# Antibody Fv designs against a Cellulomonas helix-turn-helix protein

The target is a helix-turn-helix domain-containing protein from Cellulomonas, possibly a single domain of a longer chain.

Target sequence: MNHYASPAGGDKSPQPLISGLEPLLSIETLAEYVGVPVVTIYRWRTEGKGPCATRIGRHLKFALSDVQAWLGTVREAAPGVERAGE

The site combines helical residues, including E28, T29, E32 and Y33, with the loop segments P23–S26 and G35–P37. It thus offers acidic side chains flanked by nonpolar surface.

The binder is an antibody Fv, starting from: VH: QVQLVESGAEVKKPGSSVKVSCKASGGSFSSYSFSWVRQAPGQGPEWMGGIILIINAQKYAPKFQGRVTITADDFAGTVYMELSSLRSEDTAMYYCAKIFEGSGGFAFGVWGKGTTVTVSS VL: QSVLTQPPSVSAAPGQKVTISCSGSSSNIGYYPVSWYQQLPGTAPKLLIYDDDERPSGIPDRFSGSKSGTSATLGITGLQTGDEADYYCGTRDERFAGSYVFGGGTKLTVL

Binder residues are marked HC (heavy chain) or LC (light chain), and unmarked residues belong to the target. Numbering is sequential along each chain, not by an antibody scheme. All structures and binding outcomes here are computed predictions, and none comes from an experiment. Each design is compared with the working design, the best so far, which is initially the starting Fv.

## 1. HC S33G and HC I54V

HC S33, in CDR-H1, hydrogen-bonds to E32, while HC I54, in CDR-H2, rests against P23. Shortening both is expected to reduce affinity. No reliable binding pose emerges, so the lost hydroxyl and the smaller nonpolar surface are only possible causes.

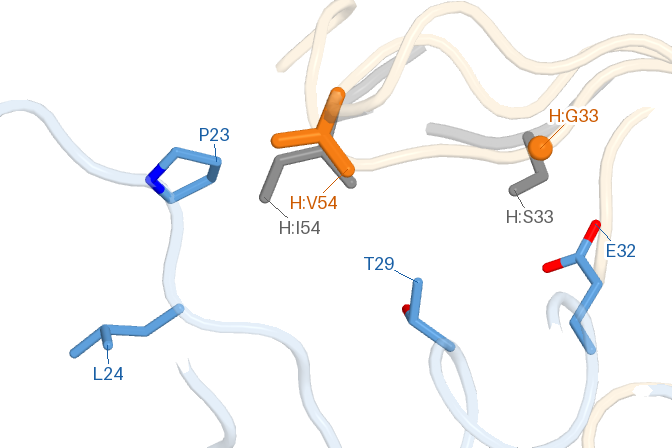
HC I54V and HC S33G near target P23 and E32, overlaid on the earlier pose, with old side chains gray, new ones orange and target residues blue. Dashes in these pictures mark polar contacts in a single prediction; some don't hold up in repeat predictions, and the text doesn't count them.

## 2. HC S33G and LC Y31I

The serine that bonds to E32 is again removed, this time with LC Y31, which lies against P37. Predicted affinity falls, and the complex cannot be modelled with confidence. The shared substitution suggests that the HC S33 hydrogen bond matters, although neither design isolates it.

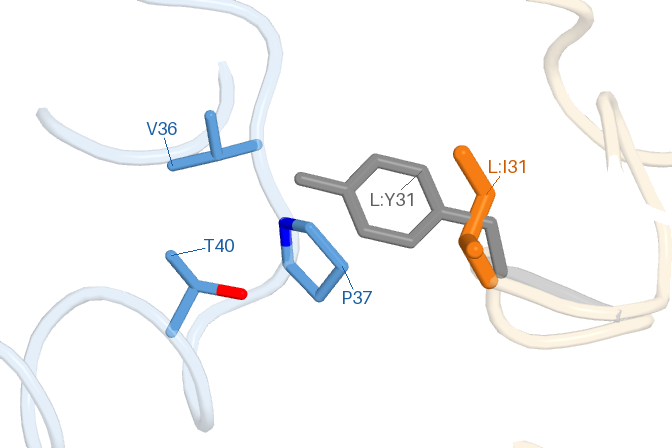
LC Y31I beside target V36, P37 and T40, overlaid on the earlier pose.

## 3. HC I99R and HC E101K

In CDR-H3, HC I99 only grazes E32, and HC E101 has no stable target contact. Making both basic is expected to enhance affinity greatly, and this becomes the working design.

HC R99 forms a salt bridge with E32, hydrogen-bonds to T29 and packs against E28 and T29. HC K101 just reaches E28, while LC Y32 loses its packing against G35. Positive charge probably complements the acidic helix. The arginine has the clearer contacts, but removing the glutamate may also relieve repulsion.

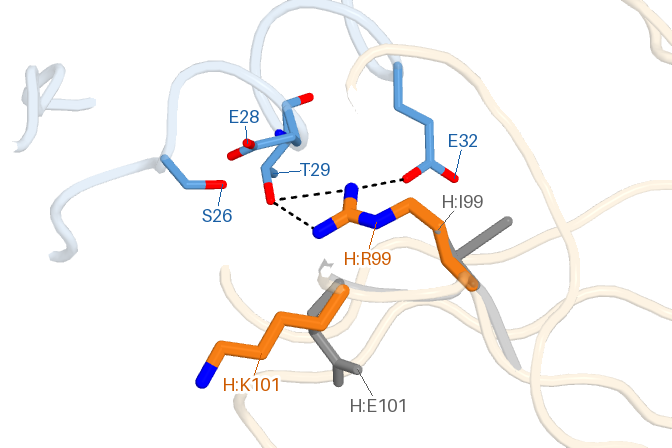
HC I99R and HC E101K near target E28, T29 and E32, with the earlier binder overlaid on the new pose.

## 4. HC S28T and HC S103K

HC S28 makes no lasting contact, and HC S103 brushes E28. This pair is expected to reduce affinity and is not kept. The threonine gains no partner and the lysine still only brushes E28, so the contacts do not explain the decline.

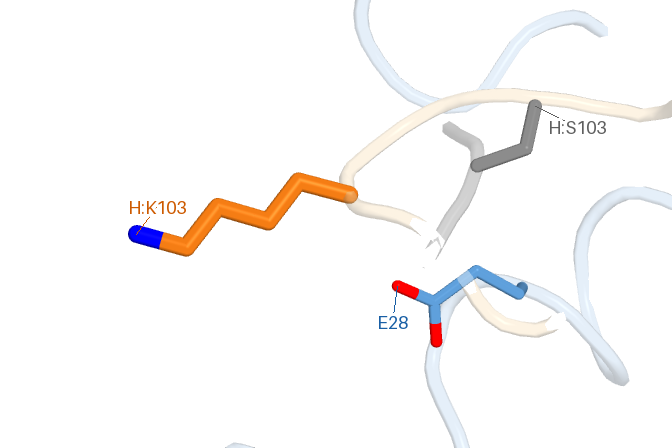
HC S103K near target E28, with the earlier binder overlaid on the new pose.

## 5. HC I54S and LC Y31W

Both original residues sit against prolines, HC I54 on P23 and LC Y31 on P37. Reduced affinity is expected from replacing them. The tryptophan maintains the P37 contact, but the serine only skims P23 and T29. Lost nonpolar packing is a plausible cause, though the bulkier ring may also carry a cost.

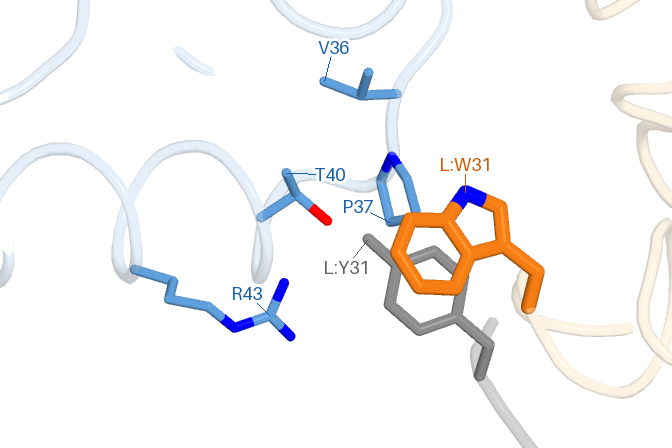
LC Y31W among target V36, P37, T40 and R43.

## 6. HC Q58E, LC Y31Q and LC R92S

In the working design, HC Q58 contacts P7, LC Y31 contacts P37, and LC R92 hydrogen-bonds to the A31 backbone. The substitutions are expected to reduce affinity.

HC E58 and LC Q31 make only marginal contact, with A5 and P37 respectively, and LC S92 disengages. As the pose shifts, HC K59 and HC R99 gain bonds to the target backbone, but the latter loses its bond to T29. The gains apparently fail to offset the loosening at all three positions.

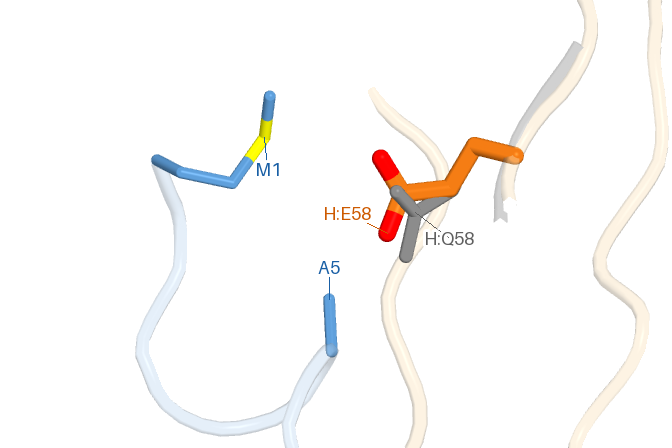
HC Q58E near target M1 and A5, with the earlier binder overlaid on the new pose.

## 7. HC I54F, HC F106L and LC Y31F

The original side chains pack against P23, E32 and P37, respectively. Exchanging them lowers predicted affinity. All three contacts survive, and HC F54 extends to L24 and L25. HC R99 trades its T29 hydrogen bond for one to the E28 backbone, which may be unfavorable, but the broader packing leaves no clear explanation.

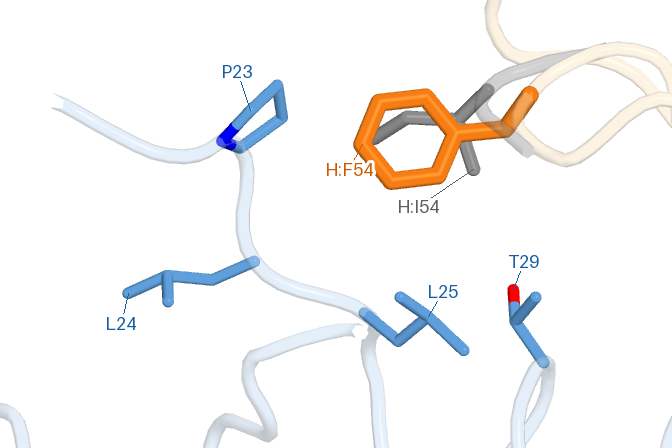
HC I54F beside target P23, L24, L25 and T29.

## 8. HC S33D, HC I54F and LC Y32F

HC S33 bonds to E32 and HC I54 contacts P23, while LC Y32 bonds to the G35 backbone and covers V36 and P37. A large reduction in affinity is expected, and no dependable pose is found. An aspartate next to E32 would probably repel it, although the other substitutions may contribute.

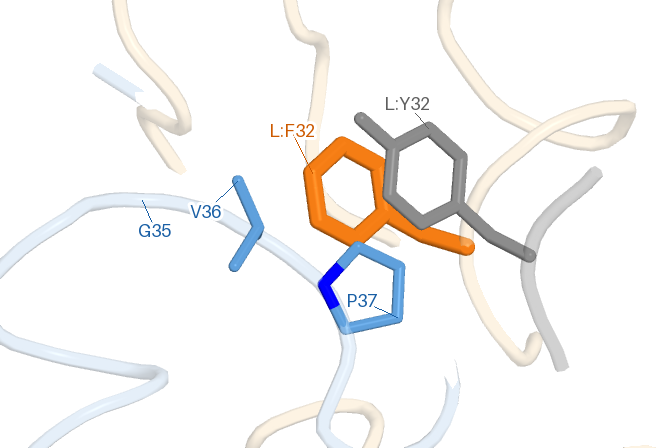
LC Y32F beside target G35, V36 and P37.

## 9. HC S31D, HC S103K and HC F106L

HC S31 has no stable partner, HC S103 lightly touches E28, and HC F106 lies against E32. Together, the substitutions are expected to enhance affinity, and all three enter the working design.

HC D31 hydrogen-bonds to S26 and T29, HC K103 forms a backbone-to-backbone bond with V38, and HC L106 retains the E32 contact. HC I52 adds packing against T29, and LC Y32 regains it against G35. The new hydrogen bonds probably help. Both CDR-H3 substitutions appeared in less favorable designs (4 and 7), which points to the aspartate or to the combination.

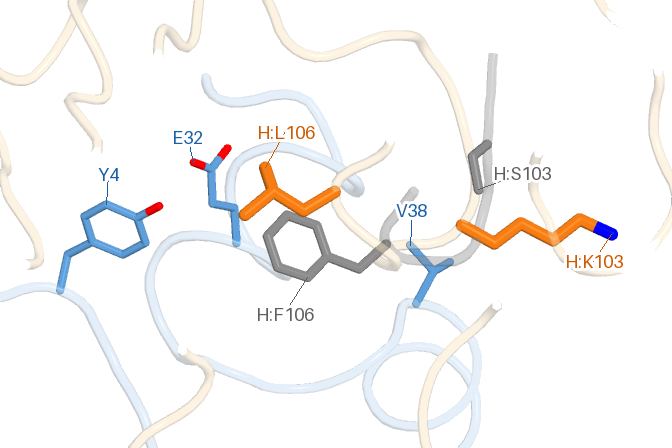
HC F106L and HC S103K with target Y4, E32 and V38.

## 10. HC D31W, HC I52V and HC Q58D

HC D31 bonds to S26 and T29, HC I52 packs against Y4, T29, E32 and Y33, and HC Q58 grazes the target's N-terminal segment. This design is expected to reduce affinity sharply. With no trustworthy pose, the cause is uncertain: lost hydrogen bonds, crowding by tryptophan and thinner packing against the helix are all possible.

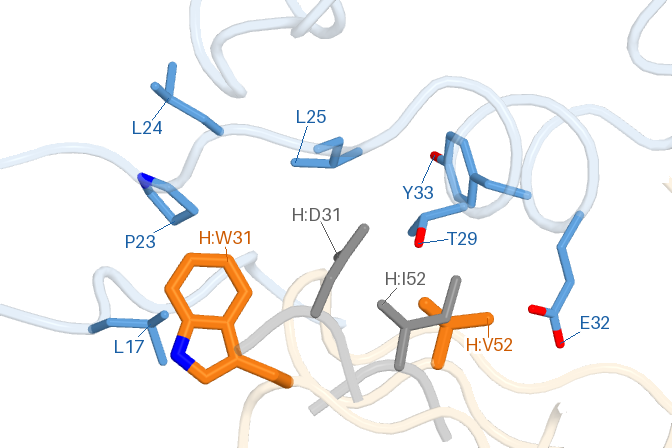
HC I52V and HC D31W near target L25, T29, E32 and Y33.

## 11. HC L53V, HC I54V and LC Y31H

HC L53 has no consistent contact, HC I54 meets P23, and LC Y31 now bonds to T40 as well as covering P37. Predicted affinity drops steeply with these substitutions. Both proline contacts persist, but the histidine lacks the T40 bond and HC D31 loses its bond to T29. These losses may outweigh new CDR-H2 packing against P14 and L17.

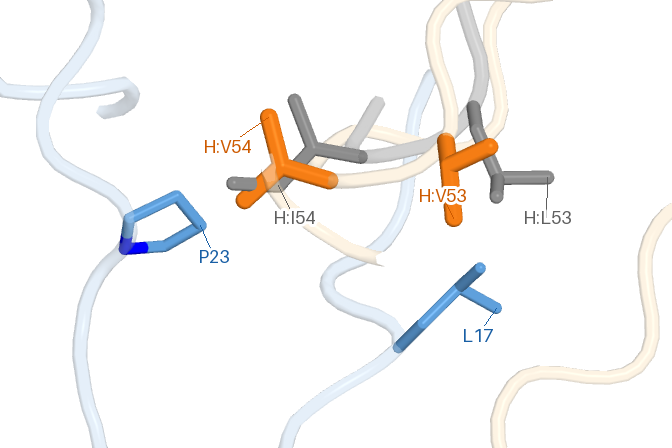
HC I54V and HC L53V near target L17 and P23.

## 12. HC G102S and LC A97G

HC G102 hydrogen-bonds through its backbone to E28, whereas LC A97, in CDR-L3, has no steady partner. The pair is expected to reduce affinity greatly. The pose moves, HC S102 only grazes E28, and LC Y31 loses its T40 bond. Removing or adding glycine alters backbone flexibility, so either substitution could have disturbed the loops.

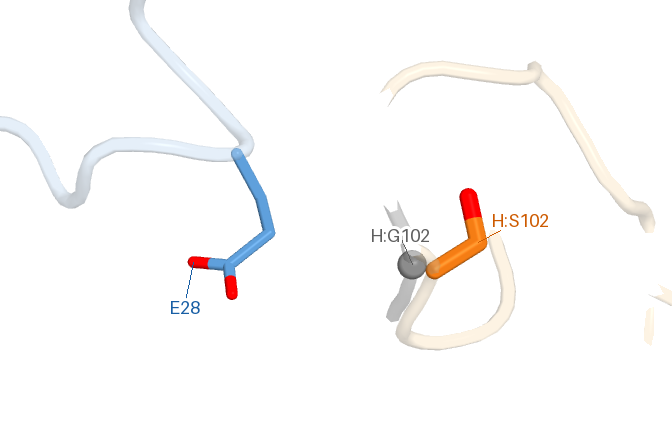
HC G102S beside target E28.

## 13. HC Y32S and LC Y32F

HC Y32 makes no stable contact, while LC Y32 covers G35–P37 and bonds to the G35 backbone. Affinity is expected to stay about the same, so the working design stands. In a shifted pose, LC F32 keeps the packing without the hydrogen bond, suggesting that the ring matters more than its hydroxyl.

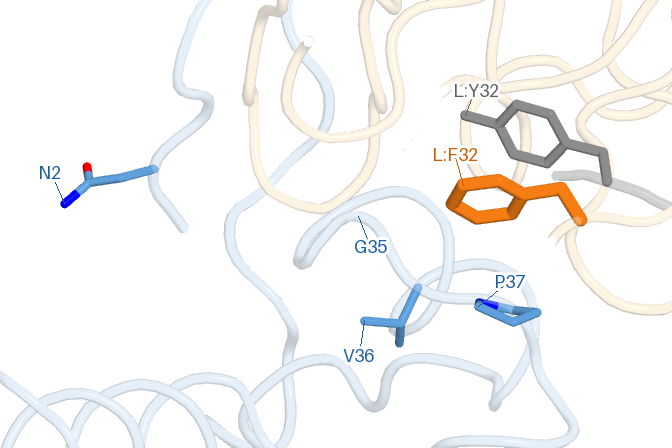
LC Y32F with target N2, G35, V36 and P37.

## 14. HC A107L and LC Y32F

The same substitution of the tyrosine over G35–P37 now accompanies one at HC A107, a CDR-H3 residue without steady target contact. Enhanced affinity is expected, and both substitutions are carried forward.

LC F32 again covers the loop, and HC L107 gains no stable contact. The pose shifts, with LC R92 gaining packing against E32 and HC R99 losing it against E28. Comparison with design 13 hints that the leucine helps indirectly, perhaps by supporting CDR-H3, but those designs also differ at HC position 32.

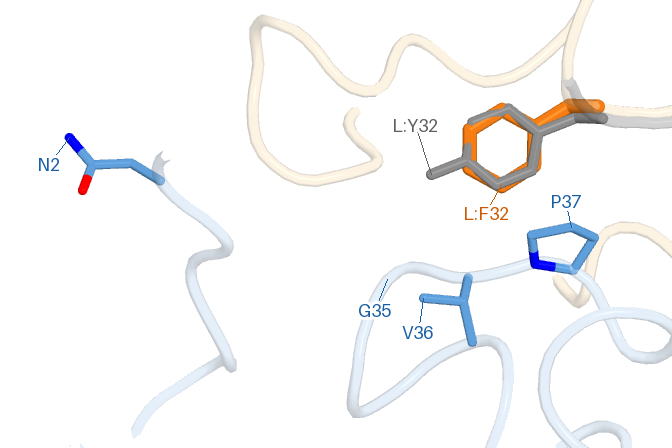
LC Y32F alongside target N2 and the G35–P37 loop.

## 15. HC I52M, HC N56S and LC F32Q

HC I52 sits against T29, E32 and Y33, HC N56 skims P14, and LC F32 covers G35–P37. Replacing them is expected to reduce affinity.

The methionine keeps the same partners and the serine has none. LC Q32 restores the G35 backbone bond but packs only against P37, while HC K59 gains bonds to the target backbone in a shifted pose. The added hydrogen bonds may not compensate for the lost ring, although the HC substitutions could share responsibility.

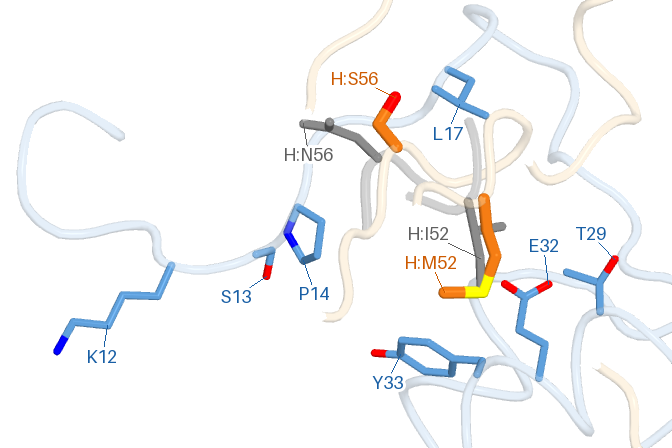
HC I52M and HC N56S near target P14, T29, E32 and Y33.

## 16. HC G102S and HC G104S

HC G102 now only brushes E28 and V38, and HC G104 lightly touches A31, V36 and P37. Predicted affinity is essentially unchanged, and the serines are not kept. Both make similarly marginal contacts. The contrast with design 12 could reflect LC A97G in that design, or the E28 bond that HC G102 no longer has to lose.

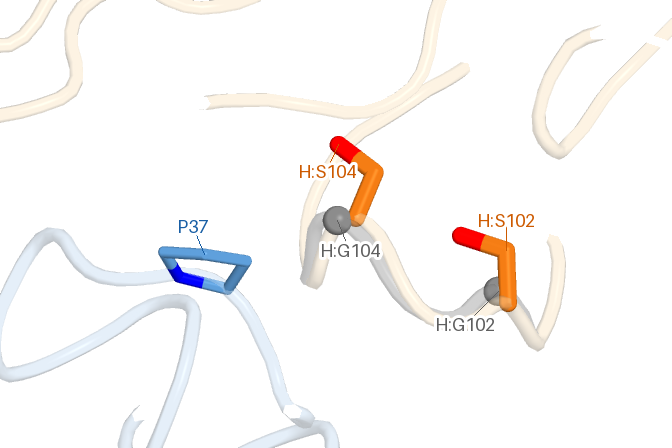
HC G104S and HC G102S with target P37.

## 17. HC Q58R and LC A97K

HC Q58 grazes P7 and G9, and LC A97 just reaches G35. No appreciable change in affinity is expected, and the working design is retained. The arginine finds no stable partner and the lysine only skims G35. Positive charge seems to offer little where it meets no acidic residue.

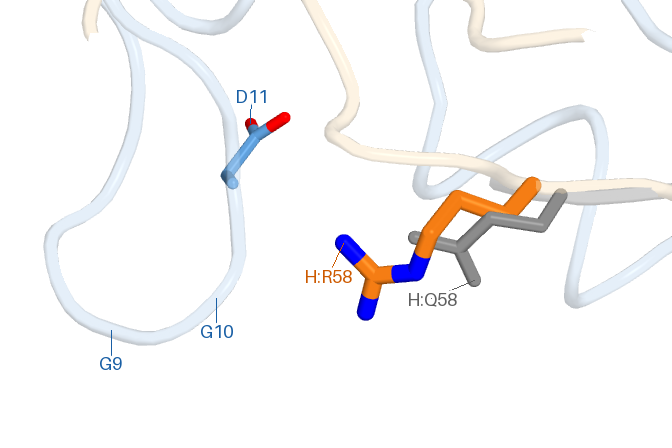
HC Q58R near target G9, G10 and D11.

## The final design and what the predictions favor

Design 14 is the best overall and is expected to enhance affinity greatly over the starting Fv. It carries HC S31D, HC I99R, HC E101K, HC S103K, HC F106L, HC A107L and LC Y32F, and its interface is predicted with confidence.

Final sequence: VH: QVQLVESGAEVKKPGSSVKVSCKASGGSFSDYSFSWVRQAPGQGPEWMGGIILIINAQKYAPKFQGRVTITADDFAGTVYMELSSLRSEDTAMYYCAKRFKGKGGLLFGVWGKGTTVTVSS VL: QSVLTQPPSVSAAPGQKVTISCSGSSSNIGYFPVSWYQQLPGTAPKLLIYDDDERPSGIPDRFSGSKSGTSATLGITGLQTGDEADYYCGTRDERFAGSYVFGGGTKLTVL

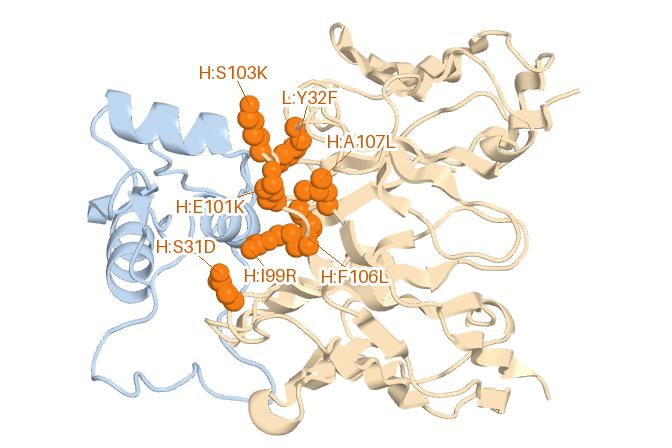
The final complex, with the target pale blue, the binder pale orange and side chains that differ from the start as orange spheres.

At the acidic helix, the predictions favor well-placed positive charge and hydrogen-bond donors. HC R99 pairs with E32 and bonds to T29, HC S33 offers E32 a hydroxyl, and LC R92 bonds to the A31 and E32 backbone. HC K103 bonds to V38 through its own backbone, so a need for lysine there is unproven. The hydrogen bonds of HC D31 appear in design 9 but are not among the final design's main contacts.

Around this center, the predictions favor nonpolar side chains. HC I52, HC A57 and HC L106 lie on the helix, HC I54 meets P23, and HC I55 contacts L25, Y33 and L64. The G35–P37 loop suits aromatic rings, with phenylalanine sufficient at LC position 32 and tyrosine preferred at LC position 31, where it also bonds to T40.

Designs that place glycine or aspartate at HC position 33, remove the ring at LC position 32, or replace HC I52, HC I54, LC Y31 or LC R92 all have lower predicted affinity. These are the changes to avoid, with the caution that each appears only alongside other substitutions.